# Fitting a nanobody to an acyl-CoA thioester hydrolase

How does a binder grip a surface where greasy side chains, charged groups and exposed backbone lie side by side? Covering a nonpolar group is generally favorable, but covering a polar one strips away water that may need replacing. A largely helical site on an acyl-CoA thioester hydrolase from Pseudomonadota poses this problem.

The target sequence is: METLKAVAHPWLCDAMGHMNVRFYTAFFDDASSFFVGGLGGGVDQLADAHLGWADVRHVVEFREEIRSGGLLRVCTRVIKVGRTSLTFQHELTGPCGNLHATMEVVSVMFDLEKRQAVPLPDTIRTAAEHLLSQQVD

The binder is a 118-residue nanobody that starts as: QVQLVETGGGLVQAGGSLRLSCATSGFTVSIYGMGWYRQAPGKERELVASIYAFGVTKYADSVKGRFTISRDNAKNTISLEMNSLKPDDTAVYYCNILRYSTSRSSNWGQGTQVTVSS

Backbone model:
């Protein structure tokens, strides 16, 4: 599932013309926002219920450097649907499908008033489970 | 800033059909989960159909097989095709992003009245 398109603008790159690793994380964070928003779990959608996502783990793997001017896309897949958590993986690729980096995210549904983890709302759970069932292992 | 304009309601005989439309502005329908809600007099607003950014749809049991939600990303609109209408479908229909509390008043449109006569 495509969650982001981006450009490795020169001002994101170091003197060797390679994108700095901090901007990989910035793109992955944007992709996470689009992904959870598409599940019905965006910030605006959750705010009325005093709910939010709390990321508890990121695992980033870097595979191939990104050159200045490179066209980029992020695709996201569901890995696991827990009781209070969602695990998903981003893949950052170039125009030929070459893999630049991945990030696995574990995020927890959080009650912002009680400051505790709560079960995923049914609408979010249903969407995430549907995506998981459509993915080929 | 966010605007939701529901149209296409009206009076229809039981067994009839209607197509509702939701024109949206101030956000992009392709990146949010969207829903159609309805509110009958004296009842709480209820979700009857939803469509996710990924194309997954879900329906309340009371409308399954009769209602179809769709999205047109180019027009930034959401639609509800309603077939085999029943008197119990009489309500004001609203579109919105998916929400977890239906009592919040911000960002709701005026709605469109659907009346189904027996």
């Amino acid at each position: 599932m495509e969650t982001l398109k981006a450009v490795a603008h020169p001002w994101l790159c170091d003197a060797m013309g390679h994108m700095n690793v901090r901007f990989y994380t910035a793109f992955f964070d944007d992709a996470s926002s689009f992904f959870v928003g598409g599940l019905g779990g965006g910030v605006d959608q959750l705010a009325d219920a005093h709910l939010g996502w709390a990321d508890v783990r990121h695992v980033v793997e870097f595979r191939e450097e990104i050159r200045s001017g490179g066209l980029l896309r992020v695709c996201t897949r569901v890995i696991k649907v827990g009781r209070t958590s969602l695990t998903f993986q981003h893949e950052l690729t170039g125009p030929c499908g070459n893999l630049h980096a991945t990030m696995e995210v574990v995020s927890v549904m959080f009650d912002l008033e009680k400051r505790q983890a709560v079960p995923l709302p049914d609408t979010i759970r249903t969407a995430a489970e549907h995506l998981l069932s459509q993915q080929v292992d | 800033q966010v605007q939701l304009v529901e149209t296409g309601g009206g009076l229809v005989q039981a067994g009839g059909s209607l197509r509702l439309s939701c024109a949206t502005s101030g956000f992009t329908v392709s990146i949010y989960g969207m829903g159609w809600y309805r509110q009958a007099p004296g009842k709480e607003r209820e979700l009857v159909a939803s469509i996710y950014a990924f194309g997954v749809t879900k329906y309340a049991d009371s409308v399954k097989g009769r209602f179809t939600i769709s999205r047109d990303n180019a027009k930034n609109t959401i639609s509800l095709e309603m077939n085999s209408l029943k008197p119990d479908d009489t309500a004001v229909y609203y579109c919105n992003i998916l929400r977890y509390s239906t009592s919040r008043s911000s960002n709701w449109g005026q709605g469109t009245q659907v009346t189904v006569s027996s």

All structures and outcomes here are computed predictions, and none has been checked by experiment. Residues are numbered sequentially along each chain, without an antibody scheme. Every mutation falls in one of the nanobody's binding loops, CDR1, CDR2 or CDR3, and each variant is built from and compared with the running best.

What happens when I31S in CDR1 is paired with K58L in CDR2? The variant ranks higher and becomes the running best. The starting design has no reliable placement on the target, but now binder L58 rests against target T126 and H130, while binder S31 only grazes target G37 and G38. Leucine plausibly suits that helical surface better than a charged lysine, though the two mutations cannot be judged separately.

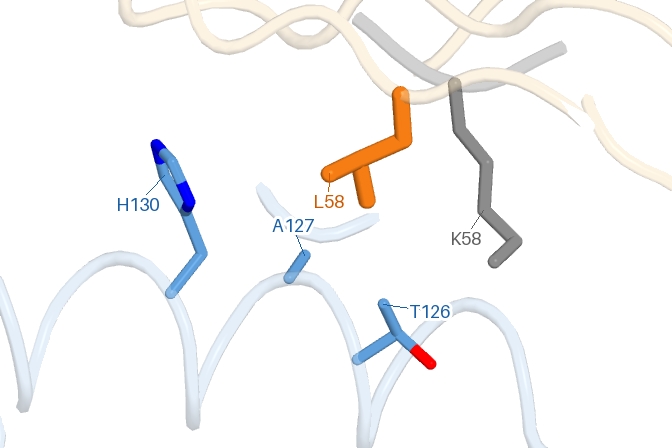
K58L beside target T126, A127 and H130, with the old side chain in gray, the new one in orange and target residues in blue. Here and below, any dashes link polar atoms that lie close in one sampled model; the discussion ignores those that don't recur across predictions.

How does Y52W in CDR2 fare together with T102S in CDR3? The predicted effect is strongly negative, and neither is kept. In the running best, binder Y52 lies against target L39 and A127 and hydrogen bonds to the backbone of target T123, while binder T102 bonds to the backbone of target A49. The variant cannot be placed with confidence. Tryptophan's extra bulk and missing hydroxyl are possible causes, but this pair does not isolate them.

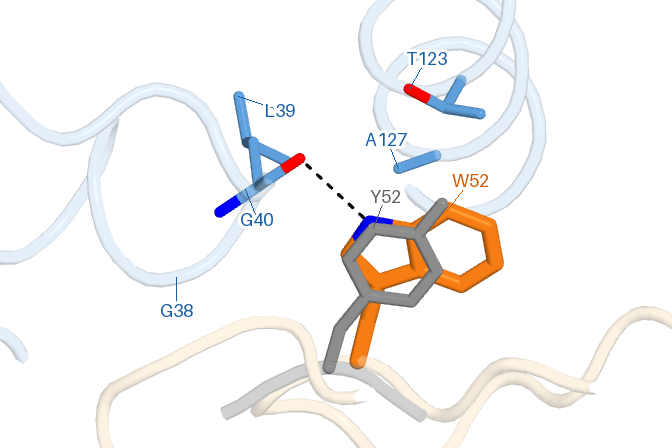
Y52W with target L39, T123 and A127.

What does S103A do in CDR3? It is predicted to be deleterious, so serine stays. Binder S103 makes only glancing contact with target D48 and A49, yet removing its hydroxyl leaves the nanobody without a dependable pose. Such faint contacts do not explain the result.

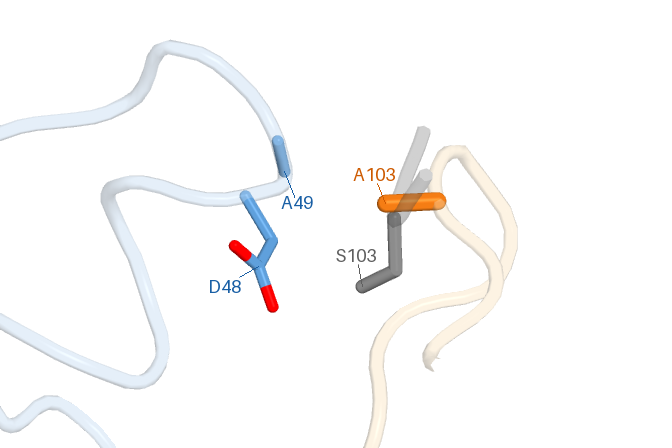
S103A next to target D48 and A49.

What about A53G in CDR2 with Y100F in CDR3? The predicted effect is positive, and both carry forward. Binder G53 keeps the backbone-to-backbone hydrogen bond with target G38 while giving up alanine's packing there. Binder F100 loses tyrosine's hydrogen bond to the backbone of target G40 but still nestles among target Q45, L46, A49, P121 and I124. This largely nonpolar patch may prefer a plain ring, or glycine may let its loop settle more comfortably.

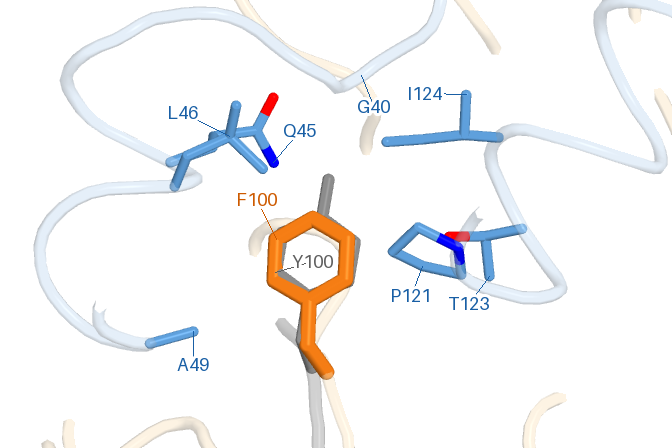
Y100F among target G40, Q45, L46, A49, P121 and I124.

How does the design respond to L58F in CDR2? It ranks lower, and leucine remains. The ring touches the same target residues, T126, A127 and H130, but contacts shift elsewhere. Binder I97 gains contact with target Q45, while binder G33 loses its backbone hydrogen bond to that glutamine and binder V56 parts from target L131. The larger side chain may nudge the whole nanobody out of position.

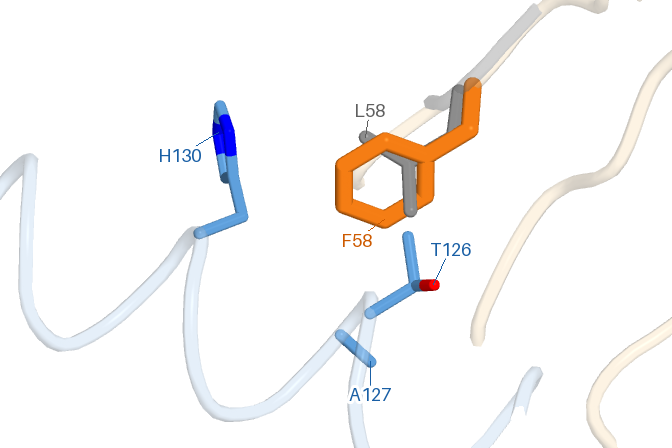
L58F against target T126, A127 and H130.

What follows from Y32G in CDR1 plus G53R in CDR2? The pair is predicted to be strongly deleterious and is dropped. Beforehand, binder Y32 covers target D44 and Q45, and binder G53 sits backbone to backbone with target G38. Afterward, no convincing complex emerges. Removing a ring and crowding arginine into a close backbone contact could each be responsible.

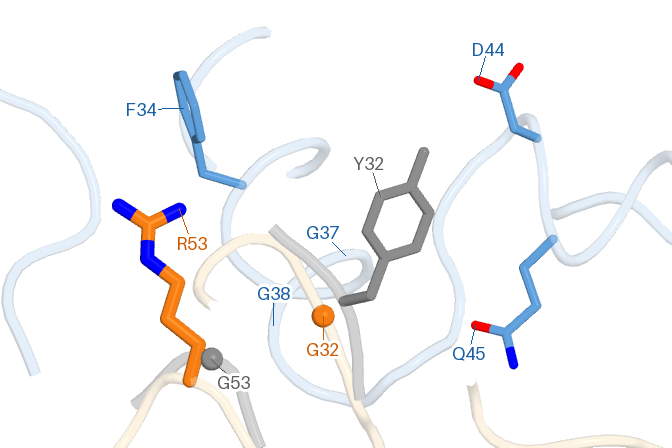
G53R and Y32G with target G38, D44 and Q45.

What is the effect of F54H in CDR2? This variant ranks far lower, so phenylalanine stays. Binder F54 leans on target M1, T3, F35 and G38, and with histidine the nanobody's placement becomes uncertain. Histidine is also aromatic, but it is smaller and more polar, which probably makes it a poor partner for the target's methionine and phenylalanine.

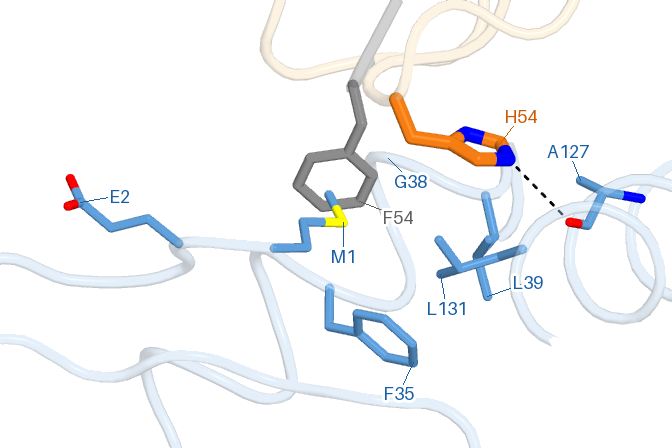
F54H near target M1, F35, G38 and L39.

How does L58F behave alongside F100L in CDR3? The predicted effect is negative, and the running best is unchanged. Binder L100 reaches target L46, A49 and P121 but misses Q45 and I124, which the ring covered, and binder position 58 loses target A127. Among other shifts, binder Y32 and G33 both let go of target Q45. Leucine seems to fill less of the patch, but L58F already ranks lower alone, so the cost of F100L is unclear.

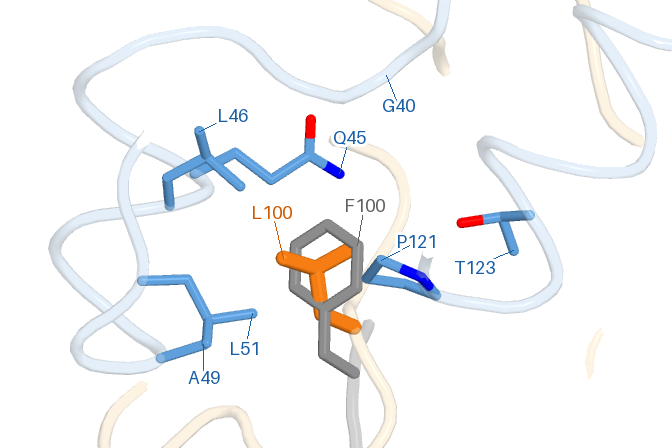
F100L with target Q45, L46, A49 and P121.

What does T102S do by itself? It is predicted to be beneficial and joins the running best. Binder S102 keeps the hydrogen bond to the backbone of target A49, with less packing there in this model. Meanwhile binder I97 meets target Q45, and binder F100 extends to target L51. Shedding threonine's methyl group may let CDR3 seat better. The result also points to Y52W as the likely problem in the earlier pair.

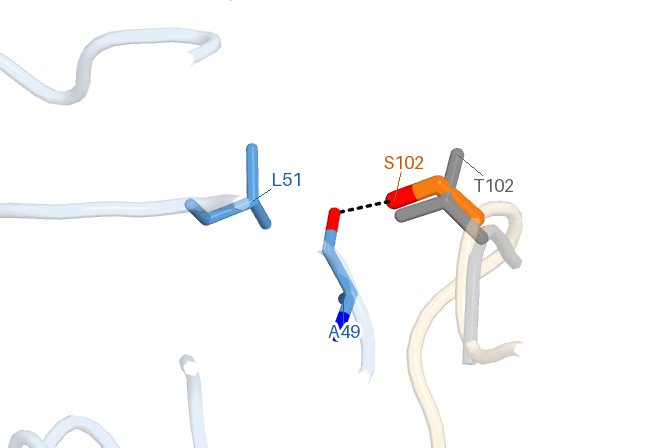
T102S beside target A49 and L51.

How does S103A fare now that its neighbor is serine? The variant ranks lower and is set aside. This time the pose holds, and alanine skims target D48 and A49 just as serine does. The contacts again offer no explanation, although serine might help shape the loop.

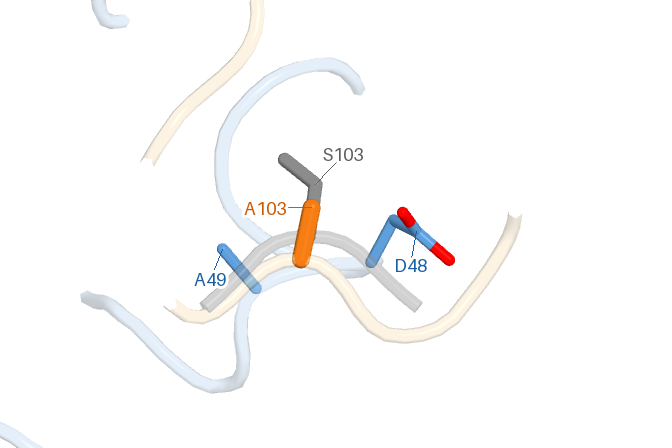
S103A shown with target D48 and A49.

What comes of L58S in CDR2? Its predicted effect is negative, so leucine is retained. Where leucine presses against target T126 and H130, serine only brushes T126. Elsewhere, binder S102 gains packing with target A49, but binder Y32 loses target D44 and binder F100 loses target L51. Serine is probably too short and polar to cover this stretch of helix.

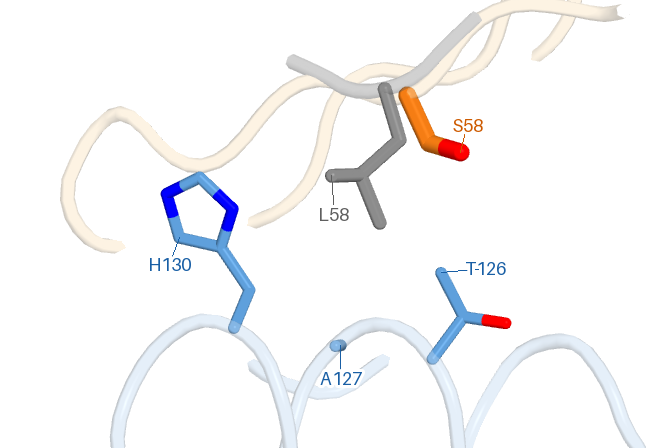
L58S alongside target T126, A127 and H130.

Where does Y32F in CDR1 land? It ranks higher and becomes the running best. Phenylalanine lies over target D44 and Q45 as tyrosine does, so the contacts do not account for the gain. One reading is that the ring does the useful work, while the hydroxyl pays a price for leaving water without finding a partner on the target.

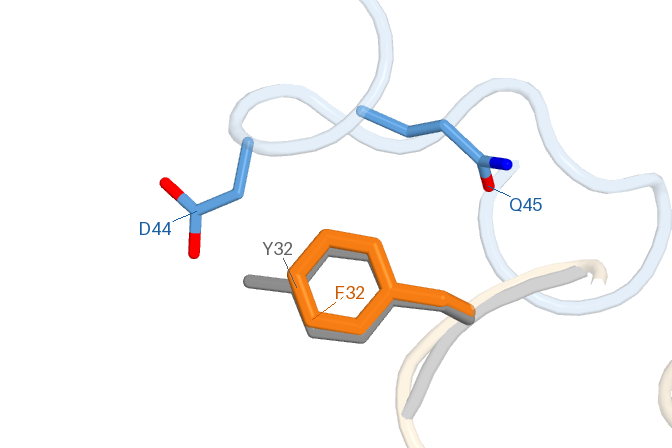
Y32F with target D44 and Q45.

What happens with Y52H in CDR2 and S105P in CDR3? Together they are predicted to be highly deleterious, and both are discarded. Binder Y52 normally contacts target L39, T123 and A127, while binder S105 hydrogen bonds to target D48 through both backbone and side chain. The variant has no trustworthy pose. Histidine lacks tyrosine's reach, and proline has neither a backbone NH nor a hydroxyl, so either could do the damage.

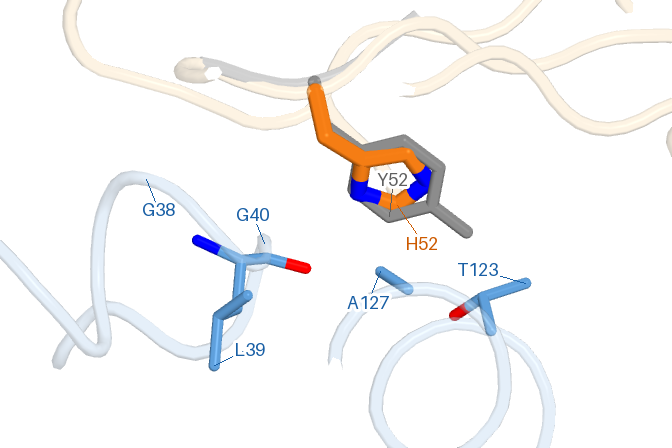
Y52H near target L39, T123 and A127.

How does F32D in CDR1 turn out? The predicted effect is large and negative, and phenylalanine stays. The ring's contacts with target D44 and Q45 vanish, and aspartate finds no lasting replacement. Binder G33 and I97 also lose their hold on target Q45. Beyond the lost surface, a negative charge near target D44 is likely to be repelled.

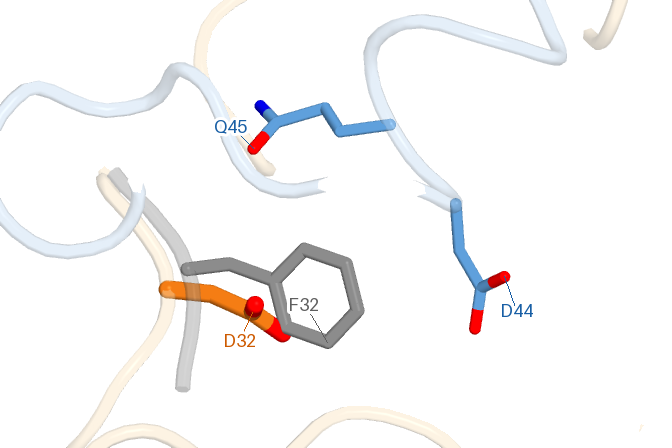
F32D beside target D44 and Q45.

What does Y52S change in CDR2? The design ranks far lower, and the mutation is not kept. Serine only lightly touches target G38, L39 and A127, and the hydrogen bond to the backbone of target T123 is gone. Binder F54 trades target T3 for new contacts nearby, while binder F32 loses target D44 and binder V56 loses target L131. The loop appears to rearrange around the gap without making up for it.

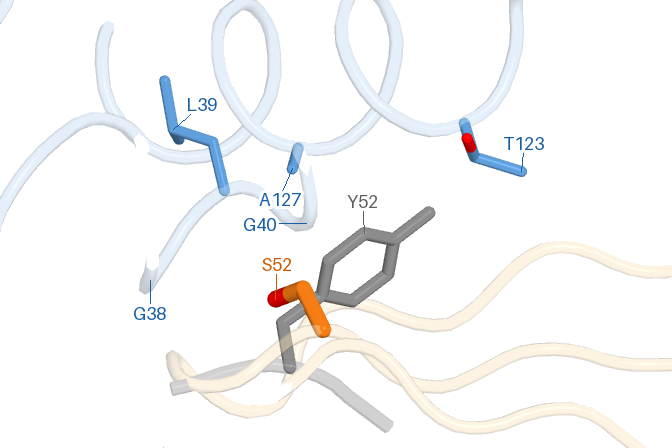
Y52S among target G38, L39, T123 and A127.

And L58H, in the same loop? It is predicted to be strongly deleterious, leaving the running best as it is. Histidine keeps leucine's contact with target T126 but loses target H130. Taken with the phenylalanine and serine variants, this suggests that the helix prefers a medium-sized aliphatic partner, though the contacts alone do not explain so large a drop.

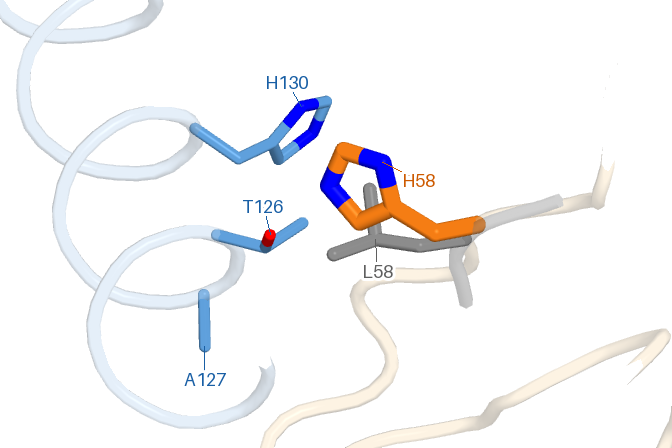
L58H with target T126, A127 and H130.

How does Y52F compare with the running best? It ranks far lower, so tyrosine stays. The ring still meets target L39, T123 and A127, but the hydrogen bond to the T123 backbone disappears, as does the contact between binder L98 and that threonine. Only a hydroxyl has been removed, which argues that its bond matters greatly. The same substitution is favorable at binder position 32, where the hydroxyl has no bond to the target.

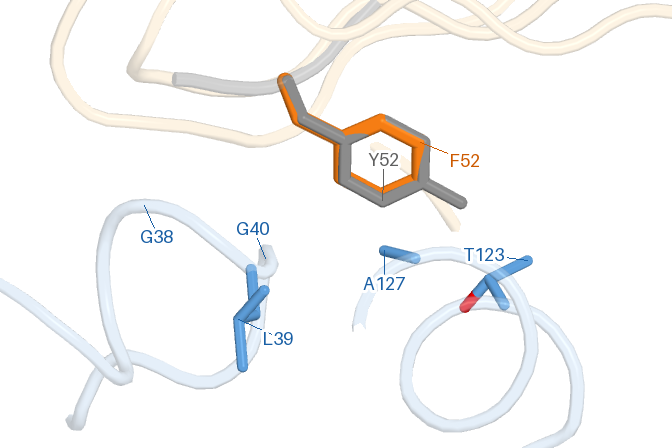
Y52F against target L39, T123 and A127.

What results from combining Y52H and V56D in CDR2? The predicted effect is strongly negative, and neither carries forward. Binder H52 hydrogen bonds to the backbone of target L39 instead of T123, and binder L98 also loses target T123. Binder D56 keeps valine's contact with target H130 but not with L131. A shorter ring and a charge beside leucine are both plausible liabilities, and their shares cannot be separated.

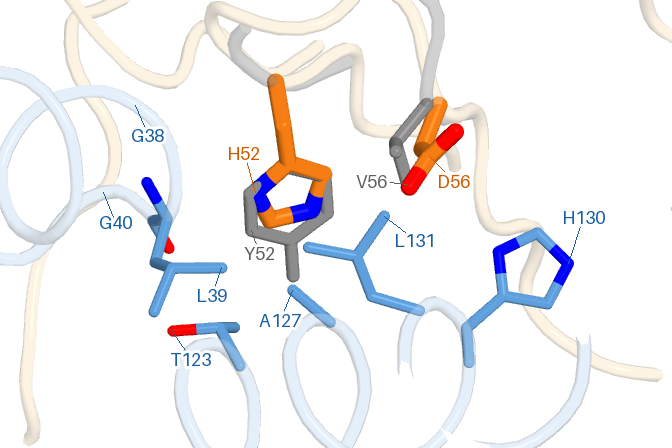
Y52H and V56D with target L39, T123, A127, H130 and L131.

The overall best design carries I31S, Y32F, A53G, K58L, Y100F and T102S. It ranks far higher than the start, and its interface is predicted with confidence.

Its sequence is: QVQLVETGGGLVQAGGSLRLSCATSGFTVSSFGMGWYRQAPGKERELVASIYGFGVTLYADSVKGRFTISRDNAKNTISLEMNSLKPDDTAVYYCNILRFSSSRSSNWGQGTQVTVSS

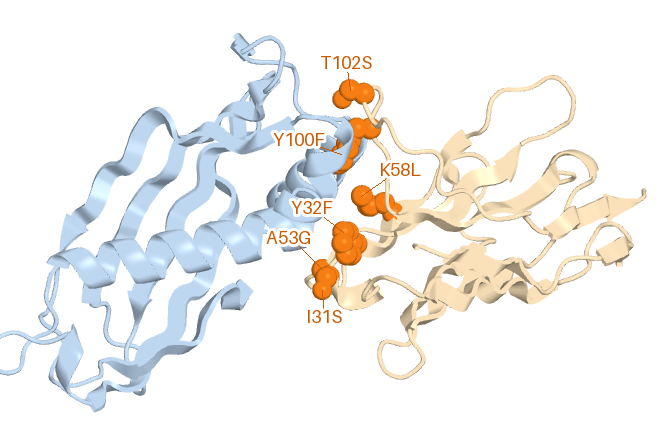
The whole final complex, with the target in pale blue, the binder in pale orange and side chains that differ from the start as orange spheres.

The predictions favor a binder that covers this target with nonpolar side chains and places polar groups where they have partners. The clearest preference is for tyrosine at binder position 52, with its ring against target L39 and A127 and its hydroxyl on the T123 backbone. Phenylalanine is favored at binder position 54, by target M1 and F35, and at position 32, over target D44 and Q45. Binder F100 fills the patch around target L46, P121 and I124, though it is never tested alone. Along the target helix from T126 to L131, leucine is preferred at binder position 58, with valine nearby at 56.

Small residues supply much of the modelled hydrogen bonding: binder G33 to target Q45, binder G53 to target G38, binder S102 to target A49 and binder S105 to target D48. Binder R104, never varied, adds backbone bonds to target D48 and a salt bridge to target E113, and serine is favored at binder position 103 for unclear reasons. On the binder, the predictions argue against replacing Y52, putting polar or charged side chains at 32, 54 or 58, and enlarging 58 to a ring. Arginine at 53, aspartate at 56 and proline at 105 also look risky, although each appears only alongside another mutation.